The binder covers a patch of mixed character, where a helical stretch rich in charged and polar side chains lies beside strands bearing aromatic rings and arginines. This surface belongs to a putative quinol monooxygenase from Microbacteriaceae, and the binder is a nanobody of 118 residues. All the structures and outcomes here come from computation, and none has been measured in an experiment.

The target, possibly one domain of the protein: MSAFSCNALWVARDGEAERVRGFLTELIAASRSEPGNLSYQAFEDAERPGAFRIFEVYRDERAFQDHAASDHFQRLAQDGAVPLLEERERSFGELIEL

The starting nanobody: EVQLQESGGGLVQAGGSLRLSCAASGSLSNVYSRGWYRQAPGKQREVVAVITTGGSTNYVDSVKGRFTISRDNAKNTVYLQMNSLKPEDTAVYYCNVLLRRGLDFFEWGKGTLVTVSS

Backbone model:
Amino acid sequence: MSAFSCNALWVARDGEAERVRGFLTELIAASRSEPGNLSYQAFEDAERPGAFRIFEVYRDERAFQDHAASDHFQRLAQDGAVPLLEERERSFGELIEL
Amino acid sequence: EVQLQESGGGLVQAGGSLRLSCAASGSLSNVYSRGWYRQAPGKQREVVAVITTGGSTNYVDSVKGRFTISRDNAKNTVYLQMNSLKPEDTAVYYCNVLLRRGLDFFEWGKGTLVTVSS
Repeated sequence: MSAFSCNALWVARDGEAERVRGFLTELIAASRSEPGNLSYQAFEDAERPGAFRIFEVYRDERAFQDHAASDHFQRLAQDGAVPLLEERERSFGELIEL
Repeated sequence: EVQLQESGGGLVQAGGSLRLSCAASGSLSNVYSRGWYRQAPGKQREVVAVITTGGSTNYVDSVKGRFTISRDNAKNTVYLQMNSLKPEDTAVYYCNVLLRRGLDFFEWGKGTLVTVSS
């Protein structure tokens, strides 16, 4: 069974980038503690201040759905960072193996 | 926007079967996958089964071999066939869609109660 990946973009509203970074920092730690998470990394795009790019890898799609439905995701993403965003995008797929 | 309506829940004895249905209305163009979740009293909502637009399926281990997710694209409906039901399957079952775009990951149905008596 192939690992499942999510590549996400969060663009903060004007003046909200530091608050979004704060929520994202907590979310990274909580997400990495999930049994089904294999990797969770993020960076602020150097050419687009306030835009955060997030790369996530899970054991399978079910593990991603557990993440997306988790209490910490609800608290930190849906109730925390997401209201502060002007743009949110994502792409899903099976991870390409070596 | 997608609107979801579950049906087919009820009371059943252990060892029995139920078939849940989830009809979708609205545009499905923004849907990556469709699924069934359940939430037992005092527990977190858990994913039970997922089917992608391409037909790939995935199940939580506790239901493998007993539950089958399927779809009827002509009716925009997904099903959960639940066989060999156990008391621990008692929960409110929700269907959902995982969205490709937008601020929310999911759209949810209102849920349907399944009670499995011993």

Residues are numbered sequentially along each chain, without an antibody numbering scheme. Each step mutates the best design so far, called the parent sequence, and is compared with it.

Is the L99P variant predicted to bind more strongly than the starting nanobody? No, more weakly. Proline stiffens the CDR3 loop and removes a backbone NH, but neither design settles into a reliable pose, so contacts cannot explain the drop. Leu99 stays.

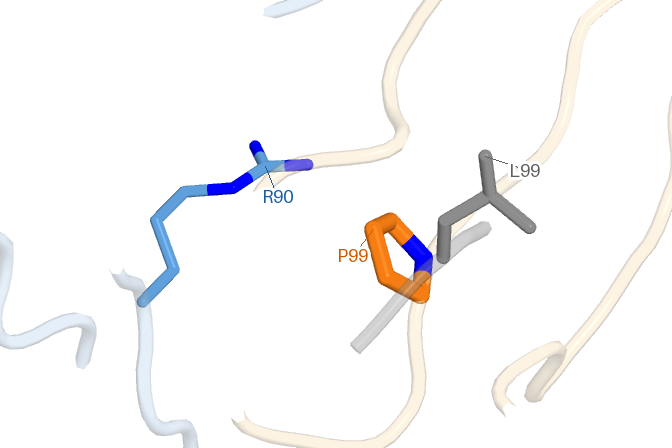
L99P near the target's Arg90, with the old side chain in gray, the new one in orange and target residues in blue. Each close-up shows one of several predicted models, with close polar atoms joined by dashes; some don't hold up in repeat predictions, and the text doesn't count them.

Can T52S be made without a predicted loss of binding? Yes, binding should improve. The mutation removes a methyl group in CDR2 and keeps the hydroxyl. The model now places the nanobody with confidence, with Ser52 just grazing the target's helical Glu61. So light a contact explains little, though the smaller residue may fit more easily. T52S is carried forward.

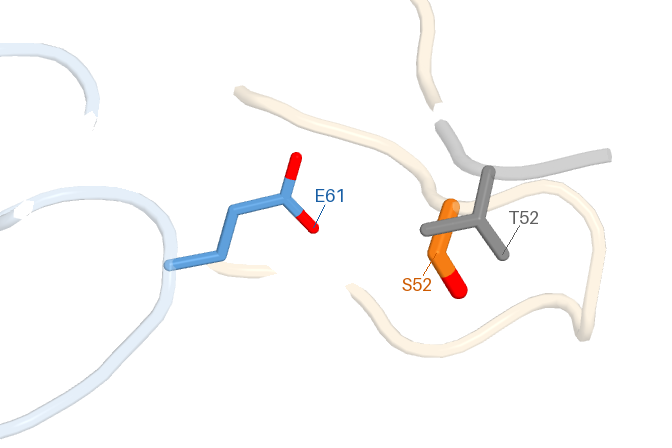
T52S beside the target's Glu61.

How would V50F change the modelled interaction with the target? It would strengthen it. In CDR2, Val50 rests against the target's Glu61 and Gln65, and phenylalanine reaches Arg62 as well, plausibly because a broad ring covers more of these long side chains. The binder's Ser52 gains a hydrogen bond to Glu61 and its Asp61 a salt bridge to Arg62, while its Tyr32 and Ser33 lose contacts. Phe50 joins the parent sequence.

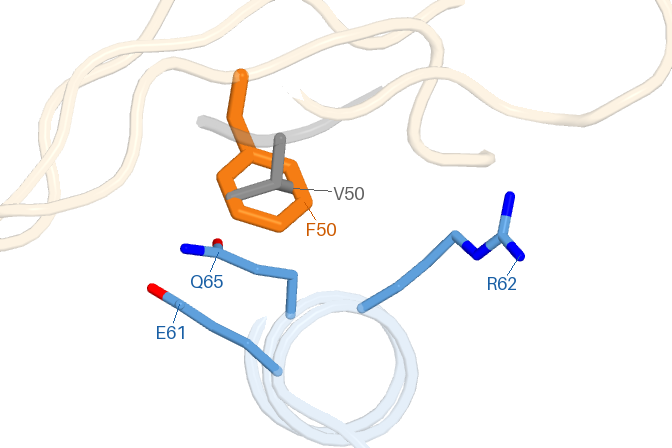
V50F with the target's Glu61, Arg62 and Gln65.

Do R101N and L103V together strengthen or weaken the predicted complex? They strengthen it. In CDR3, Asn101 keeps the backbone hydrogen bond that arginine makes to the target's Arg90. Leu103 packs against the target's Val82 and Leu85 and bonds through its backbone to Arg88, whereas valine only brushes Gln78 and Arg88.

The binder's Tyr32 regains its packing on Phe4 and Glu61, and its Ser33 bonds to Glu61 again, although the Asp61 salt bridge and contacts from its Tyr37 and Phe105 go. Shedding a positive charge near target arginines may help, but neither mutation can be credited alone. Both are kept.

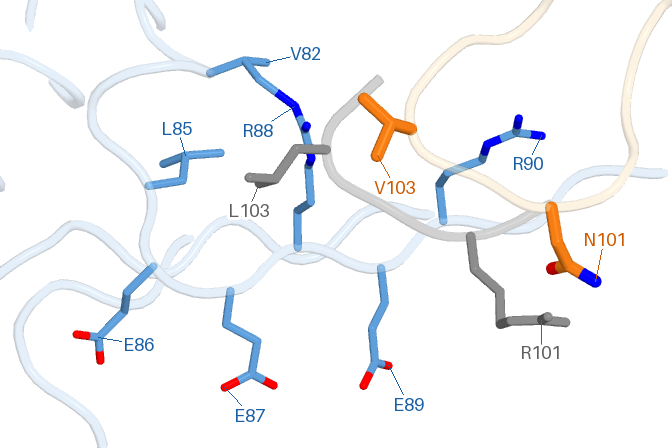
R101N and L103V near the target's Val82, Leu85, Arg88 and Arg90.

Does a variant with G54S, L99P and D104G retain, exceed or fall short of the predicted binding of the parent sequence? It falls far short. In the parent sequence, Gly54 in CDR2 has no consistent contact, the backbones of Leu99 and Asp104 bond to the target's Arg90, and Asp104 also bonds to Gln78. The variant has no dependable pose, the blame cannot be divided, and all three are dropped.

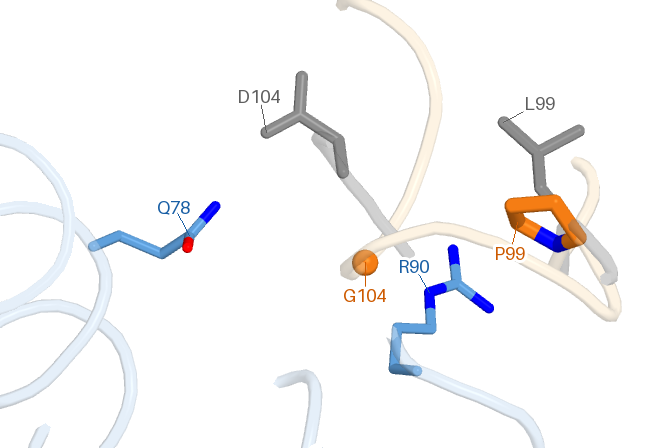
L99P and D104G, designs superimposed, near the target's Gln78 and Arg90.

Is L99P alone predicted to give a stronger binder than the current parent sequence? No, a much weaker one. Leu99 makes a backbone hydrogen bond to the target's Arg90, and with proline the model cannot place the nanobody reliably. This version of the loop may not accommodate the rigid ring, and leucine stays.

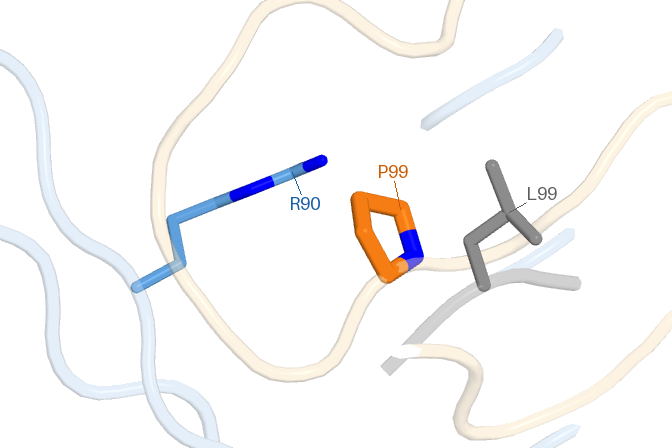
L99P next to the target's Arg90.

Can L99P, D104G and F106L be combined without a predicted loss of binding? Yes, binding should improve. Pro99 and Gly104 both keep backbone hydrogen bonds to the target's Arg90, though the binder's Arg100 loses its own. Also gone are the Asp104 bond to Gln78 and the packing of Phe106 on Gln65, Ala68 and Ala69, with Leu106 making no lasting contact. In the framework, Gln44 now rests on the target's Ser70 and bonds to the backbone of Asp71, and Val47 shifts from Arg62 to Gln65.

Proline's effect thus appears to depend on its neighbors. Perhaps a flexible glycine and a smaller residue at 106 let CDR3 settle around it. The earlier triple variant carries G54S and lacks F106L, so either difference could matter. All three mutations enter the parent sequence.

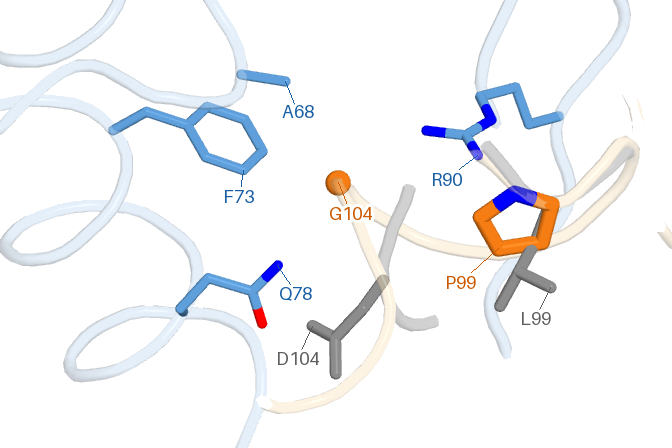
L99P and D104G, designs superimposed, with the target's Ala68, Phe73, Gln78 and Arg90.

How would F50P with Y59F change the modelled interaction? They would weaken it. Of the three target residues under Phe50, proline keeps only Arg62. Also in CDR2, Tyr59 bonds to Arg62 through its backbone, while Phe59 scarcely reaches it. New backbone bonds from the binder's Val47 and Val48 to Arg62 apparently fail to compensate. Lost ring coverage is a plausible cause, though it is not isolated, and the pair is discarded.

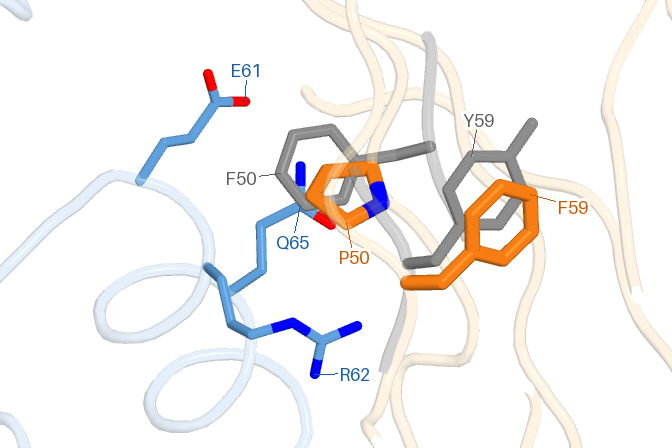
F50P and Y59F with the target's Glu61, Arg62 and Gln65.

Does G102Q strengthen or weaken the predicted complex? It weakens it greatly. The CDR3 backbone bond to the target's Arg90 survives, but the binder's Ser33, Gln44 and Asn58 lose contacts with Glu61, Ser70 and Arg62, respectively. Such scattered losses suggest that a side chain here shifts the whole nanobody. Gly102 stays.

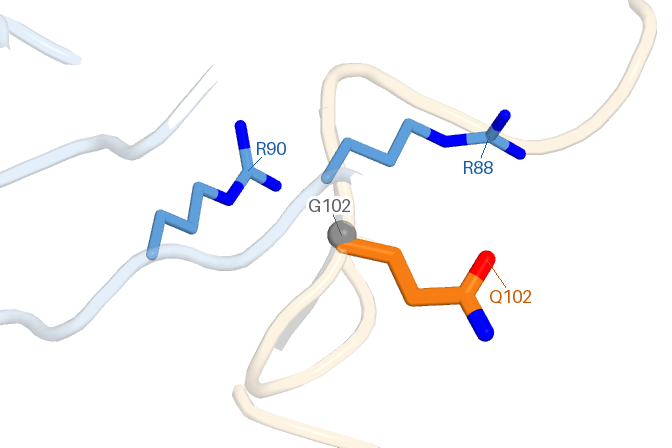
G102Q near the target's Arg88 and Arg90.

Does G104W retain, exceed or fall short of the predicted binding of the parent sequence? It falls far short. Gly104 bonds to the target's Arg90 through its backbone, and tryptophan leaves no trustworthy pose. The large ring probably finds no room where the loop lies close to the target, and it is rejected.

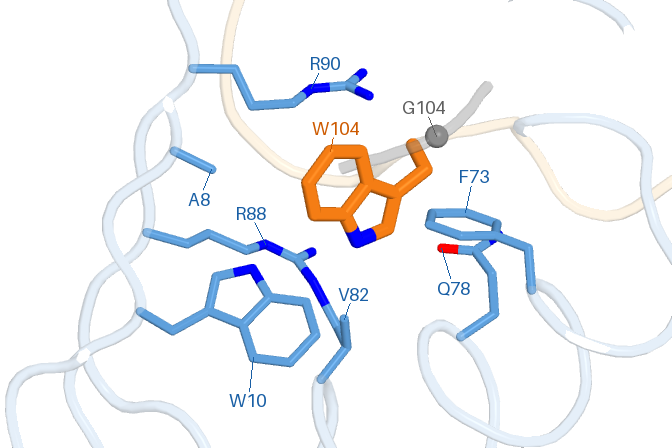
G104W among the target's Trp10, Phe73, Gln78 and Arg90.

Is a variant with P99L, V103D and G104D predicted to bind more strongly than the parent sequence? No, far more weakly. In the parent sequence, Val103 now nestles among the target's Trp10, Phe73, Val82 and Arg88, its backbone bonded to Gln78, while Pro99 and Gly104 hold Arg90. The variant has no convincing pose. Burying a charge in that largely hydrophobic pocket should be costly, but the two reversions may contribute too. None is kept.

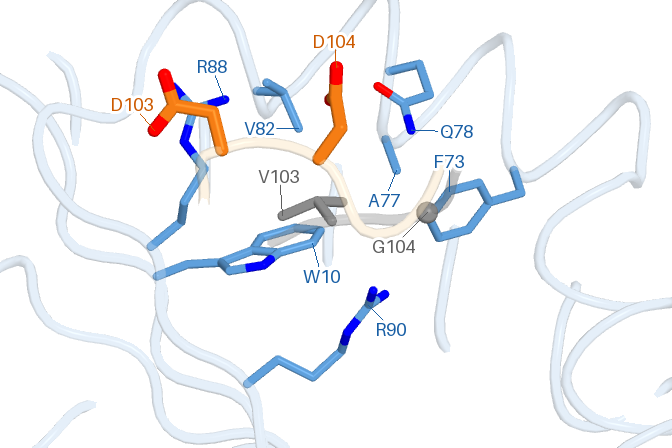
V103D and G104D, designs superimposed, near the target's Trp10, Phe73, Val82 and Arg90.

Can N58D be made without a predicted loss of binding? Yes, binding should hold about steady. Asn58 in CDR2 leans on the target's Arg62, and aspartate makes only glancing contact. Despite the opposite charges, no salt bridge appears. With no clear gain, Asn58 stays.

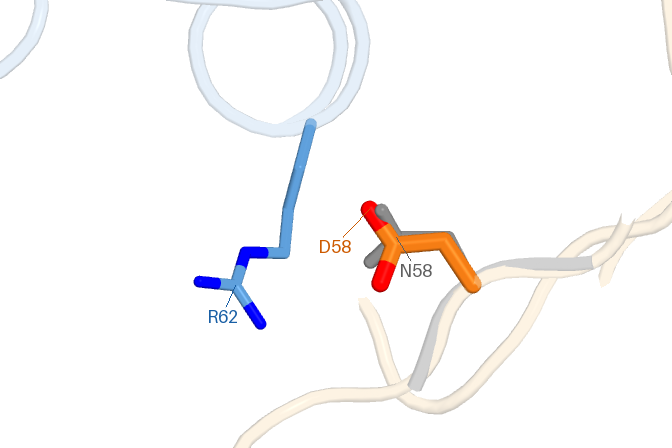
N58D beside the target's Arg62.

How would F50V with G104N change the modelled interaction? They would weaken it greatly. Val50 touches the same target residues as phenylalanine, but Asn104 loses the backbone bond to Arg90 and only skims Gln78 and Arg88. The binder's Val103 leaves Trp10 and its Gln44 loses its hold on Ser70 and Asp71, although its Tyr37 and Val47 gain contacts on the helix. A displaced CDR3 may be responsible, but valine also fares worse than phenylalanine in the earlier comparison at position 50. Both mutations are dropped.

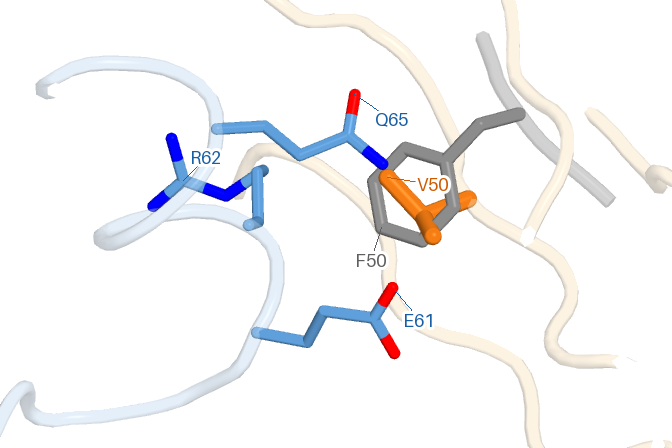
F50V with the target's Glu61, Arg62 and Gln65.

Does S52E strengthen or weaken the predicted complex? It weakens it greatly. Ser52 sits at the edge of the target's Glu61, and with glutamate the pose becomes uncertain. Like charges may repel, and since serine also outperforms threonine, space is probably limited. Ser52 stays.

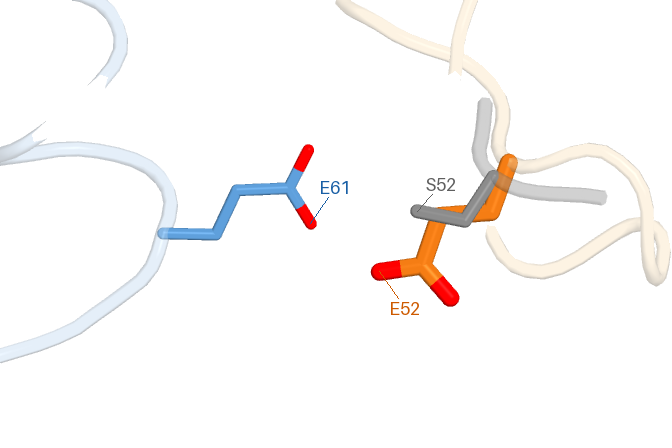
S52E beside the target's Glu61.

Does a variant with L98T and V103S retain, exceed or fall short of the predicted binding of the parent sequence? It falls far short. Leu98 in CDR3 packs against the target's Phe64, Gln65 and Phe92, and Val103 occupies the pocket by Trp10. Smaller, polar replacements probably give up hydrophobic burial at both sites, and no reliable pose remains. Their effects cannot be separated, and neither is kept.

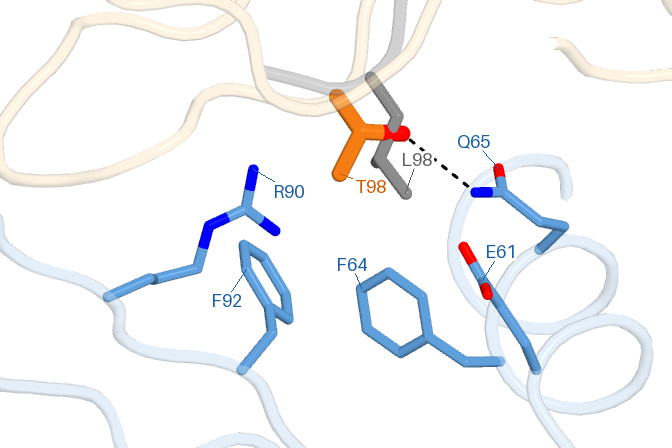
L98T near the target's Phe64, Gln65, Arg90 and Phe92.

Is V103L predicted to give a stronger binder than the parent sequence? No, a much weaker one. Valine fits against the target's Trp10, Phe73, Val82 and Arg88, while leucine leaves the model unable to place the nanobody confidently. Earlier designs do dock with Leu103, so the present loop arrangement seems to demand a shorter side chain. Val103 stays.

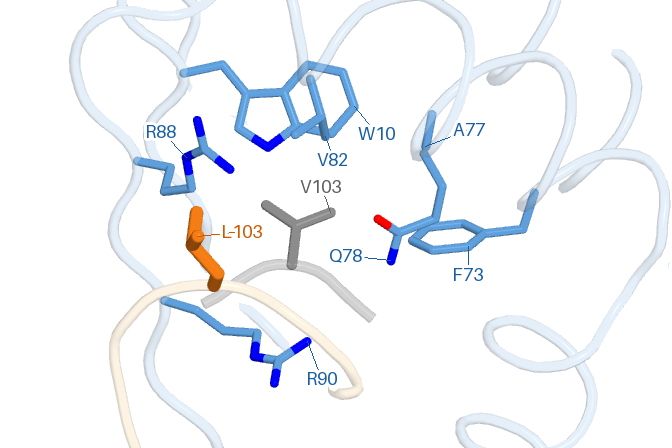
V103L, designs superimposed, among the target's Trp10, Phe73, Val82 and Arg88.

The best design overall carries V50F, T52S, L99P, R101N, L103V, D104G and F106L. It has a confidently modelled interface and is predicted to bind far better than the starting nanobody.

Its sequence is: EVQLQESGGGLVQAGGSLRLSCAASGSLSNVYSRGWYRQAPGKQREVVAFISTGGSTNYVDSVKGRFTISRDNAKNTVYLQMNSLKPEDTAVYYCNVLPRNGVGFLEWGKGTLVTVSS

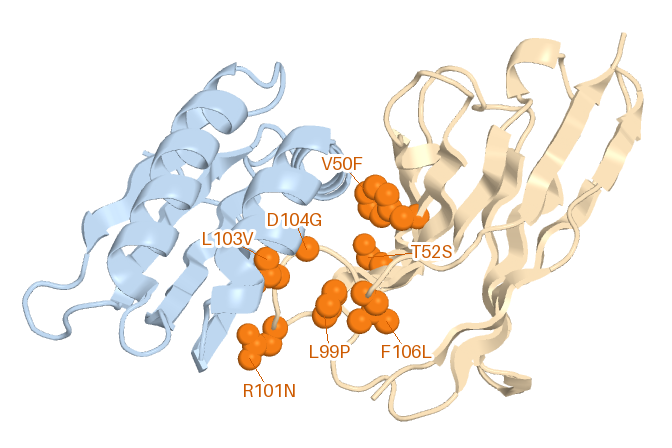
The whole final complex, with the target in pale blue, the binder in pale orange and the side chains that differ from the start as orange spheres.

The predictions favor a binder that holds both the strands and the helices of this target. On the strands, the target's Arg90 takes hydrogen bonds involving the binder's Pro99, Asn101, Gly102 and Gly104, so backbone shape appears central, with glycine preferred at 102 and 104. Compact, hydrophobic Val103 suits the pocket of Trp10, Phe73, Val82 and Arg88, and nonpolar Leu98 covers Phe64 and Phe92.

On the helical side, the models prefer an aromatic ring at binder position 50, spanning the target's Glu61, Arg62 and Gln65, with a small serine at 52, while 58 accepts asparagine or aspartate. The binder's Tyr32 and Phe105 add packing, and its Ser33, Tyr37, Gln44 and Tyr59 add hydrogen bonds, though their individual worth is not isolated. The predictions argue against glutamate at 52, added side chains at 102 or 104, a longer or probably a polar residue at 103, and proline at 99 without its accompanying loop mutations.